# Mutations at the interface of a nanobody with CyaY

## The starting interface

The starting design was a 118-residue nanobody (VHH), modelled against a helix and the neighbouring strand of the iron donor protein CyaY from a Rickettsiales bacterium. All structures and effects described here were computed from predictions of the interface, not measured.

Target sequence: MSSNFLDLANKTLNEIVILLSEFDDEKFEIDFIDNNLNIEFDNGKLFIISIHEPTSQLWLSSPISGAHHFHQVLKDDLSSWQSTRNKEINLFNIIKTEIKKEINEP

Starting nanobody: QVQLVQSGGGLVQAGGSLRLSCAASVRISILRNIGWYRQAPGKQRELVADITKGGRINYADSGKGRFTISRDNAKNTVYLQMNRLKPEDTAVYYCHAKQLVQPQSGAWGQGTQVTVSS

Here is the predicted structure of the unmutated complex.
């Protein structure tokens, strides 16, 4: 059962929002609608992080790197979201890297 | 986790003014809303004013026209300017912020006493 997953997923999205507050927020806007965290840049590029309850995953749609699916490796570690397709890809790291890139090369 | 630290408050005569401050540990532009509540003895905590993420300001009727909420994004601080204070404004004032995700999960400041004497 994935009821605990939704709590962990929501906490993770809040931590991502806090991480994003360290960047220049005049370049993008953040909103949360229908379990989607939307990060939209002034040039129309859109990052979406979706809560996918049936698979207990967070899904990233990136305008830079495409689709990623993340599962949590360590239950009590909100930073342990790893790509199901490439264990070298971590959710927080890819978001940080790609948001920085978009801010610097819009 | 969002932390809110309040300052200001105190004792003032009716007709006077006070300014309350609330500093957040995060940029206030990423919060769903941030604002002020108050609680008089024996009463329920009630909204005084808030600012939403998009900048929309809401005031409760009791302070409308006398109270002004504002923010300074560079200092991560929200203010409540209270003018023409009445004894009925006597209460503990609380800063409150709602997170963008899970808005039912929010943070409260420590509270500050405002006492308005006649």
């Amino acid at each position: 059962m994935s009821s605990n997953f939704l709590d962990l997923a929501n906490k993770t999205l809040n931590e991502i929002v806090i991480l994003l507050s360290e960047f220049d927020d005049e370049k993008f806007e953040i909103d949360f609608i229908d379990n989607n965290l939307n990060i939209e840049f002034d040039n129309g590029k859109l990052f979406i992080i979706s809560i996918h309850e049936p698979t207990s995953q967070l899904w990233l749609s990136s305008p830079i790197s495409g689709a990623h699916h993340f599962h949590q490796v360590l239950k009590d570690d909100l930073s342990s979201w790893q790509s199901t397709r490439n264990k070298e890809i971590n959710l927080f790291n890819i978001i940080k890297t790609e948001i920085k890139k978009e801010i610097n090369e819009p | 986790q969002v932390q809110l630290v309040q300052s200001g408050g105190g004792l003032v005569q009716a007709g006077g003014s006070l300014r309350l401050s609330c500093a957040a540990s995060v940029r206030i532009s990423i919060l769903r809303n941030i604002g002020w509540y108050r609680q008089a003895p024996g009463k329920q905590r009630e909204l005084v004013a808030d600012i939403t993420k998009g900048g929309r300001i809401n005031y409760a009727d009791s302070g409308k026209g006398r109270f002004t909420i504002s923010r300074d994004n560079a200092k991560n601080t929200v203010y409540l300017q209270m003018n023409r204070l009445k004894p009925e404004d006597t209460a503990v004032y609380y800063c409150h912020a709602k997170q963008l995700v899970q808005p039912q999960s929010g943070a409260w400041g420590q509270g500050t006493q405002v006492t308005v004497s006649s």

Numbering is sequential along each chain rather than by an antibody scheme, and all mutations were in the binder.

In CDR1, Val26 rested on target Ile18, and Ile30 on target Val17 and Ser21. Binder Arg27 hydrogen-bonded to the backbone of target Ser21 and Phe23 and formed a salt bridge with target Asp25, which also hydrogen-bonded to binder Ser29. Lys53 of CDR2 bonded to the backbone of target Ile30. In CDR3, Leu100 and Val101 covered a patch around target Leu13, Val17 and Phe32, while Gln99 and Gln102 met target Asn14 and Asn10, respectively.

## The loops along the target helix and strand

Trial 1 combined p.Arg27Lys, p.Gln99Ile and p.Leu100His, replacing the partners of target Asp25, Asn14 and the Val17–Phe32 patch, respectively. According to the model, the combination likely diminished binding severely, and the binder could no longer be placed reliably. Polar histidine may have suited the nonpolar patch poorly, but no mutation was isolated.

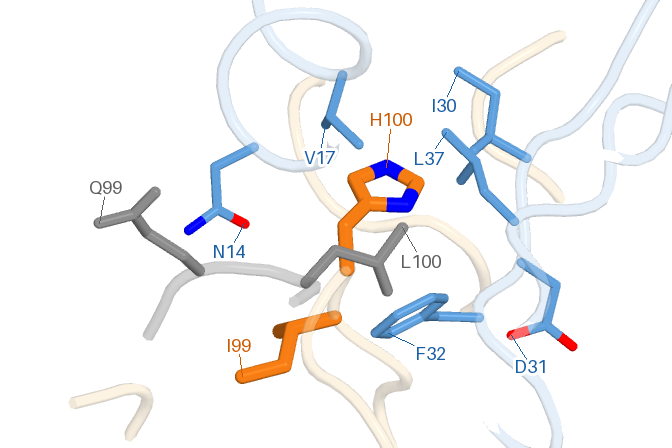
Binder p.Leu100His and p.Gln99Ile near target Asn14, Val17 and Phe32, with old side chains gray, new ones orange and target residues blue. Dashes in these pictures mark polar contacts in a single prediction; the text goes by what most predictions agree on, which may be fewer bonds.

Trial 2 made p.Ile30Phe, where the isoleucine had touched target Val17 and Ser21. Introducing it was predicted to raise binding greatly, and the variant became the parent sequence. The phenylalanine kept those contacts and also reached target Leu20, Phe28 and Ile30, suggesting that the larger ring filled a hydrophobic groove between helix and strand. The gain came despite the loss of some hydrogen bonds, including that from binder Ser29 to target Asp25.

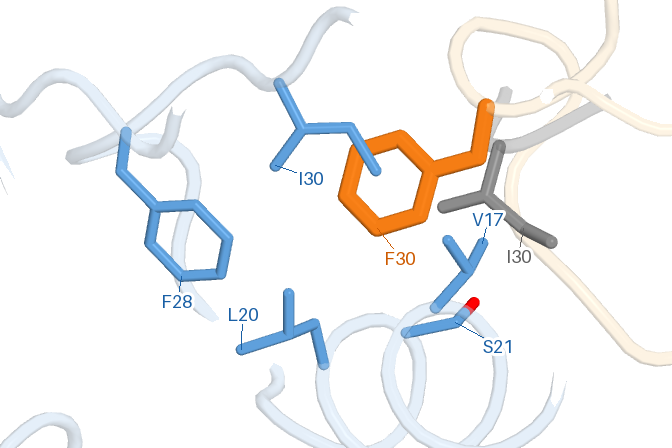
Binder p.Ile30Phe among target Val17, Leu20, Ser21, Phe28 and Ile30.

Trial 3 tested p.Thr52Ser at a CDR2 position with no persistent target contact. The substitution was about neutral with respect to predicted affinity and was not kept. Serine did not engage the target either, so the missing methyl group probably mattered little.

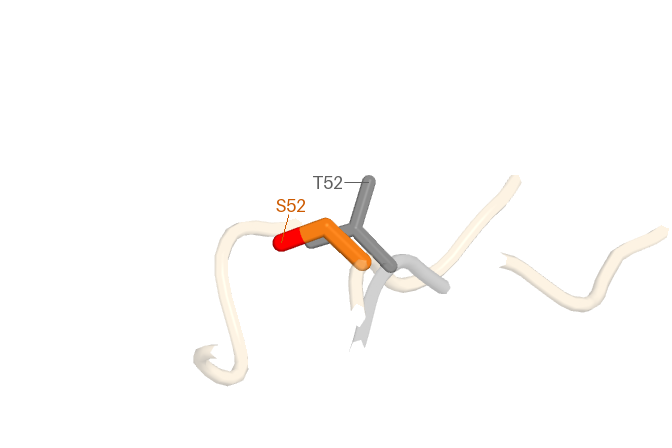
Binder p.Thr52Ser, with no target residue near enough to be drawn.

Trial 4 joined p.Arg27Lys, p.Leu100Trp and p.Ser105Lys. In the parent sequence, Arg27 bonded to target Ser21, Phe23 and Asp25, Leu100 lay against target Ile30, Asp31 and Phe32, and Ser105 had no regular partner. The model indicated that binding was likely much diminished, and it found no dependable arrangement. Tryptophan may have crowded the strand, or lysine may have failed to replace arginine's hydrogen bonds.

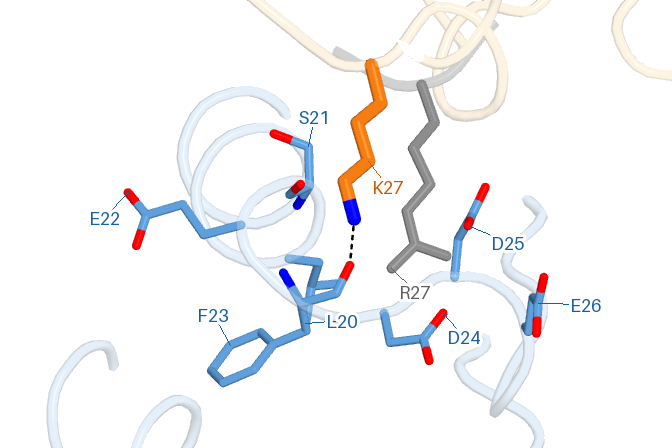
Binder p.Arg27Lys beside the target segment from Leu20 to Glu26.

Trial 5 comprised p.Val26His, p.Arg27Lys and p.Val101His. Alongside the arginine, it replaced the valines resting on target Ile18 and Ser21 (Val26) and on target Asn10, Leu13, Asn14 and Phe32 (Val101). Introducing these mutations was expected to lower binding sharply, and the binder's position became uncertain. Bulkier, polar histidines may have fitted badly, although p.Arg27Lys was common to every loss so far.

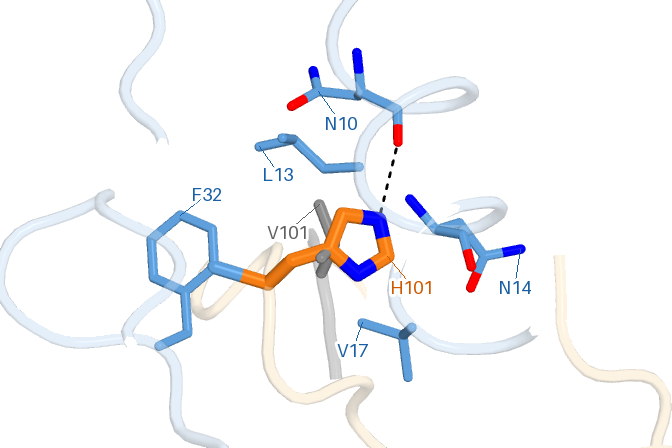
Binder p.Val101His with target Asn10, Leu13, Asn14, Val17 and Phe32.

Trial 6 made p.Gln99Leu, where the glutamine now only grazed target Asn14. The substitution was essentially neutral for computed affinity, and the parent sequence stood. Leucine settled against the same asparagine, but a nonpolar contact with a polar amide presumably offered little.

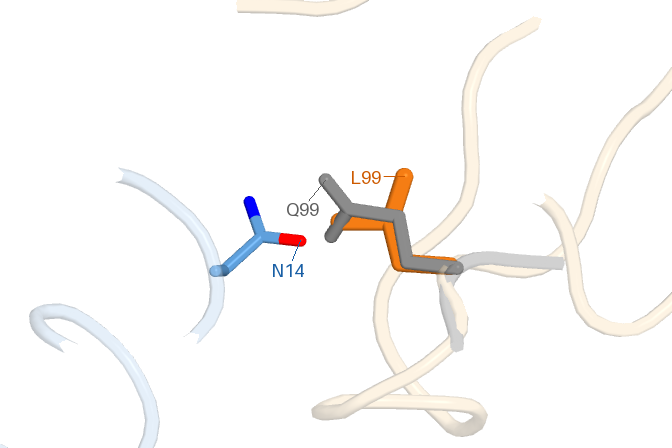
Binder p.Gln99Leu next to target Asn14.

Trial 7 tested p.Arg27His alone. The arginine had bonded through its own backbone to target Ser21 and through its side chain to the backbone of target Phe23 and Asp25. Judging from the model, histidine likely diminished binding greatly, and no reliable complex emerged. Arginine's reach and multiple hydrogen-bond donors probably suited this stretch of backbone, which would also fit the losses in variants carrying lysine.

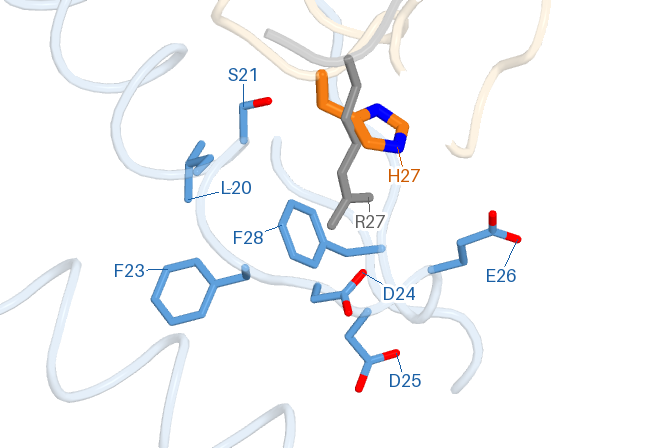
Binder p.Arg27His, laid onto the parent's pose, near target Ser21, Phe23 and Asp25.

## The CDR1 and CDR2 side of the interface

Trial 8 combined p.Val26Ile, p.Thr52Ser and p.Arg56Ser. Val26 had contacted target Ile18 and Ser21, whereas neither CDR2 residue consistently met the target. Introducing the set was predicted to raise binding, and all three mutations entered the parent sequence. Ile26 kept the same partners, and binder Arg32 gained a salt bridge with target Asp31. Since p.Thr52Ser had been neutral alone, fuller packing by isoleucine or an indirect effect of removing Arg56 seemed likelier causes, but they were not separated.

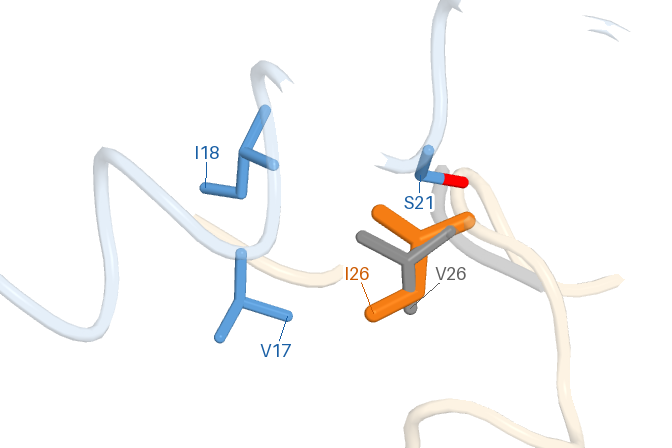
Binder p.Val26Ile against target Val17, Ile18 and Ser21.

Trial 9 brought together p.Ser29Thr, p.Phe30Ile and p.Gln102Leu. Ser29 had brushed target Glu29, Phe30 had occupied the groove, and Gln102 had rested on target Asn10. The substitutions greatly reduced predicted affinity and left the binding mode unresolved. Removing the ring probably contributed, given trial 2, though the other mutations may have added to the loss.

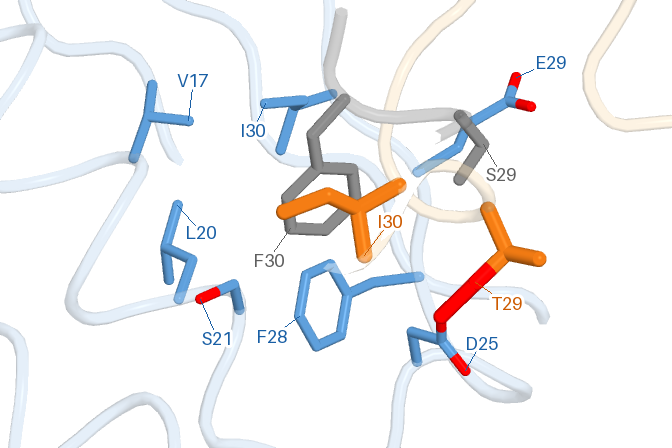
Binder p.Phe30Ile and p.Ser29Thr with target Val17, Leu20, Ser21, Phe28 and Glu29.

Trial 10 made p.Arg32Lys, p.Lys53Asn and p.Leu100Ile. All three original residues had met the target strand at Ile30 to Phe32: Arg32 by a salt bridge and a hydrogen bond, Lys53 by a hydrogen bond and packing, and Leu100 by packing. In the model, these mutations likely diminished binding. Ile100 preserved the leucine's contacts, but Lys32 and Asn53 lost hold of the target, perhaps because both were shorter than the residues they replaced.

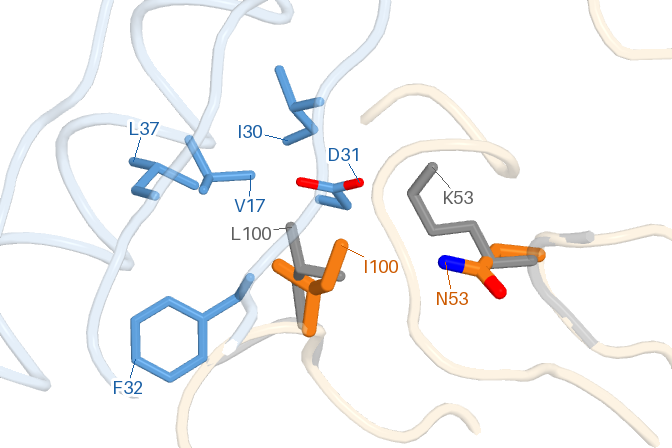
Binder p.Leu100Ile and p.Lys53Asn by target Val17, Ile30, Asp31 and Phe32.

Trial 11 combined p.Arg27Trp, p.Phe30Tyr and p.Lys53Leu, altering the groove residue and the side chains bonded to the backbone of target Asp25 and Ile30. Introducing them was expected to lower binding steeply, and the model gave no trustworthy placement. Lost hydrogen bonds and a hydroxyl pushed into a nonpolar groove were both plausible causes.

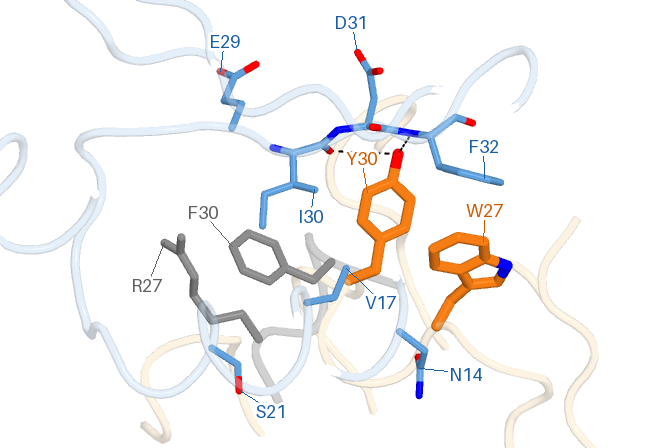
Binder p.Phe30Tyr and p.Arg27Trp with target Val17, Ser21, Ile30 and Phe32.

Trial 12 tested p.Lys53Ser, where the lysine had bonded to the backbone of target Ile30 and leaned on target Asp31. The substitution reduced modelled affinity. Serine made no lasting contact, and the salt bridge from binder Arg32 to target Asp31 also disappeared. Like asparagine, serine was probably too short to reach the strand.

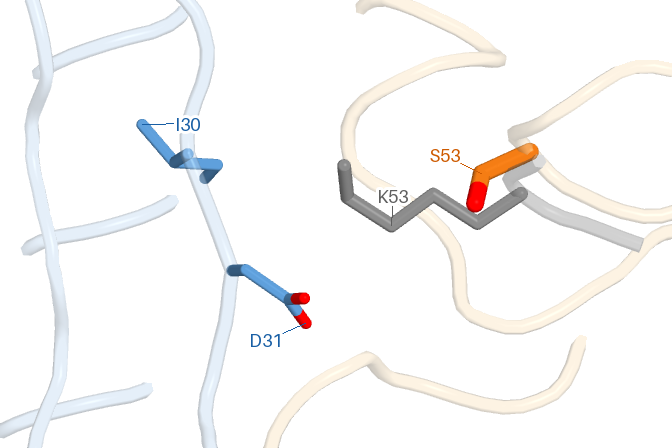
Binder p.Lys53Ser near target Ile30 and Asp31.

Trial 13 placed p.Ile26Glu at the contact with target Ile18 and Ser21. By the model's account, it likely diminished binding drastically, and the binder found no well-defined position. A carboxylate was presumably a poor partner for the target isoleucine, especially near the acidic end of the helix.

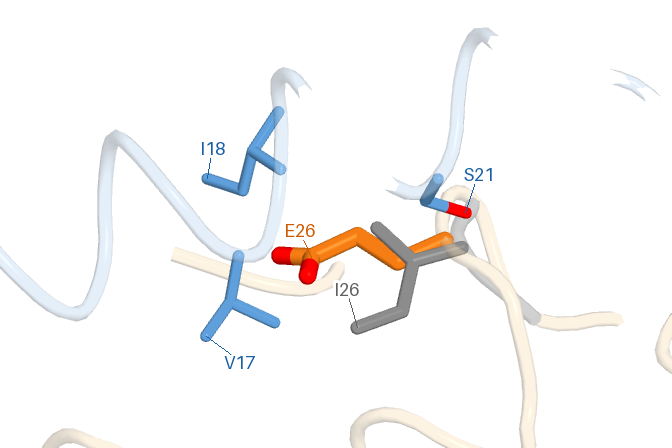
Binder p.Ile26Glu, laid onto the parent's pose, with target Val17, Ile18 and Ser21.

## The CDR3 and CDR1 flanks

Trial 14 made p.Gln104Ser, where the glutamine had no stable target contact. Introducing serine was predicted to raise binding, and the variant became the parent sequence. Ser104 only skimmed target Asn14, while binder Leu100 regained target Val17. Binder Arg32 lost its salt bridge and hydrogen bond, and binder Gln102 its packing with target Asn10. The smaller residue may have let CDR3 settle differently, but the contacts did not clearly explain the gain.

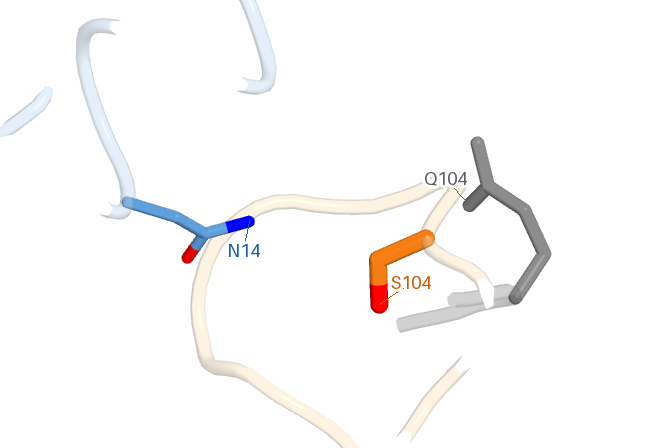
Binder p.Gln104Ser near target Asn14, with the previous binder laid onto the new pose.

Trial 15 tested p.Arg32Ile, at a residue that by then made only a glancing contact with target Phe32. The substitution strongly reduced computed affinity. Isoleucine did not engage the target; binder Gln99 and Leu100 lost target Asn14 and Val17, respectively, although binder Gln102 regained target Asn10. The arginine may therefore have helped to position CDR3.

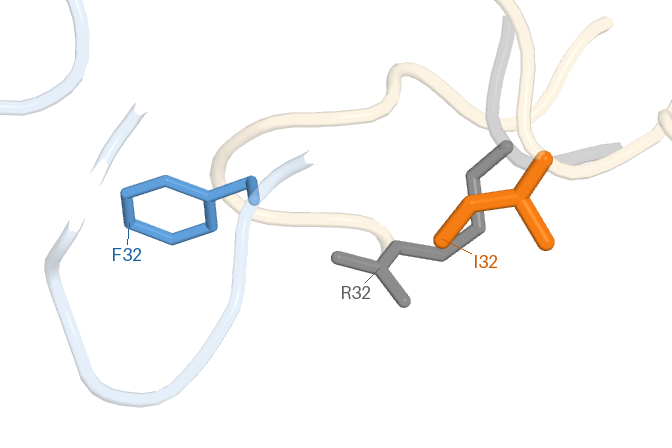
Binder p.Arg32Ile beside target Phe32.

Trial 16 made p.Ile26Asn, again replacing the partner of target Ile18 and Ser21. The prediction was that it likely diminished binding severely, with no reliable docked structure. Because neutral asparagine fared much as glutamate had, lost hydrophobic contact seemed a better explanation than charge alone.

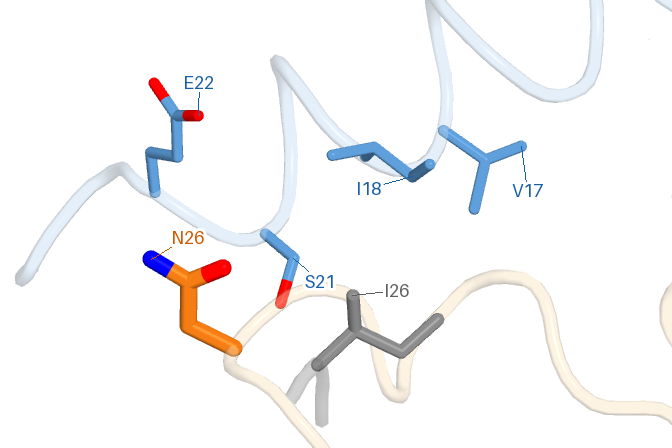
Binder p.Ile26Asn, laid onto the parent's pose, with target Val17, Ile18, Ser21 and Glu22.

Trial 17 tested p.Pro103Ile, where the proline had lightly touched target Asn10. Introducing isoleucine was predicted to lower binding greatly. The new residue made the same faint contact, but binder Leu100 came away from target Val17. Proline's constrained backbone may have held CDR3 in shape.

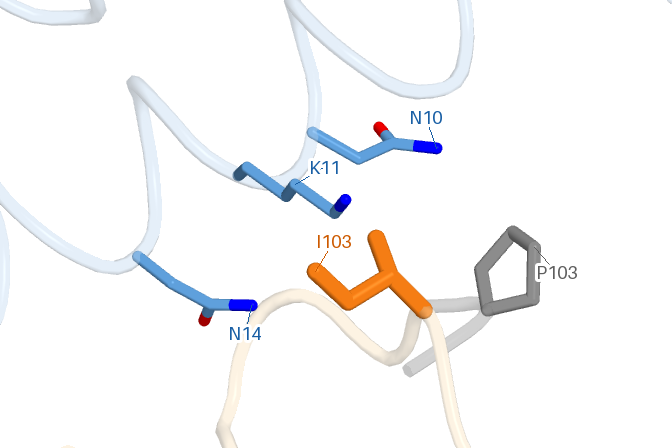
Binder p.Pro103Ile near target Asn10, Lys11 and Asn14.

## The complete interface

The best design came from trial 14 and carried p.Val26Ile, p.Ile30Phe, p.Thr52Ser, p.Arg56Ser and p.Gln104Ser. Its interface was confidently modelled, and its predicted binding far exceeded that of the starting design.

Final nanobody: QVQLVQSGGGLVQAGGSLRLSCAASIRISFLRNIGWYRQAPGKQRELVADISKGGSINYADSGKGRFTISRDNAKNTVYLQMNRLKPEDTAVYYCHAKQLVQPSSGAWGQGTQVTVSS

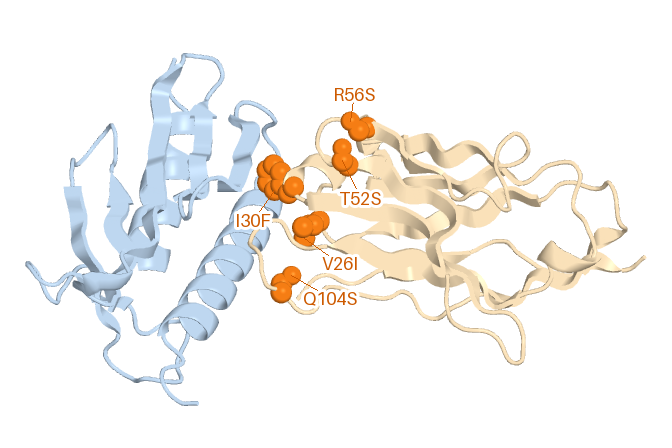
The final complex, with the target pale blue, the binder pale orange and side chains that differ from the start as orange spheres.

The predictions favored a hydrophobic centre on the binder. Phenylalanine at position 30, spanning the target's helix and strand, gave the largest isolated gain. Around it, the preferred designs had an aliphatic residue at position 26 against target Ile18, and kept Leu100 and Val101 over target Leu13, Val17 and Phe32.

At the edges, they favored long, basic binder side chains: Lys53 to reach the target strand's backbone, and Arg27 and Arg32, even though neither arginine side chain kept a hydrogen bond to the target in the final model. In CDR3 they preferred proline at 103 and serine at 104, while position 99 tolerated leucine.

The predictions argued against polar residues at binder position 26, histidine at 27, a short side chain at 53, and isoleucine at 32 or 103. Aromatic residues at 100 or 101 and lysine at 27 also accompanied large predicted losses, but were tried only alongside other mutations.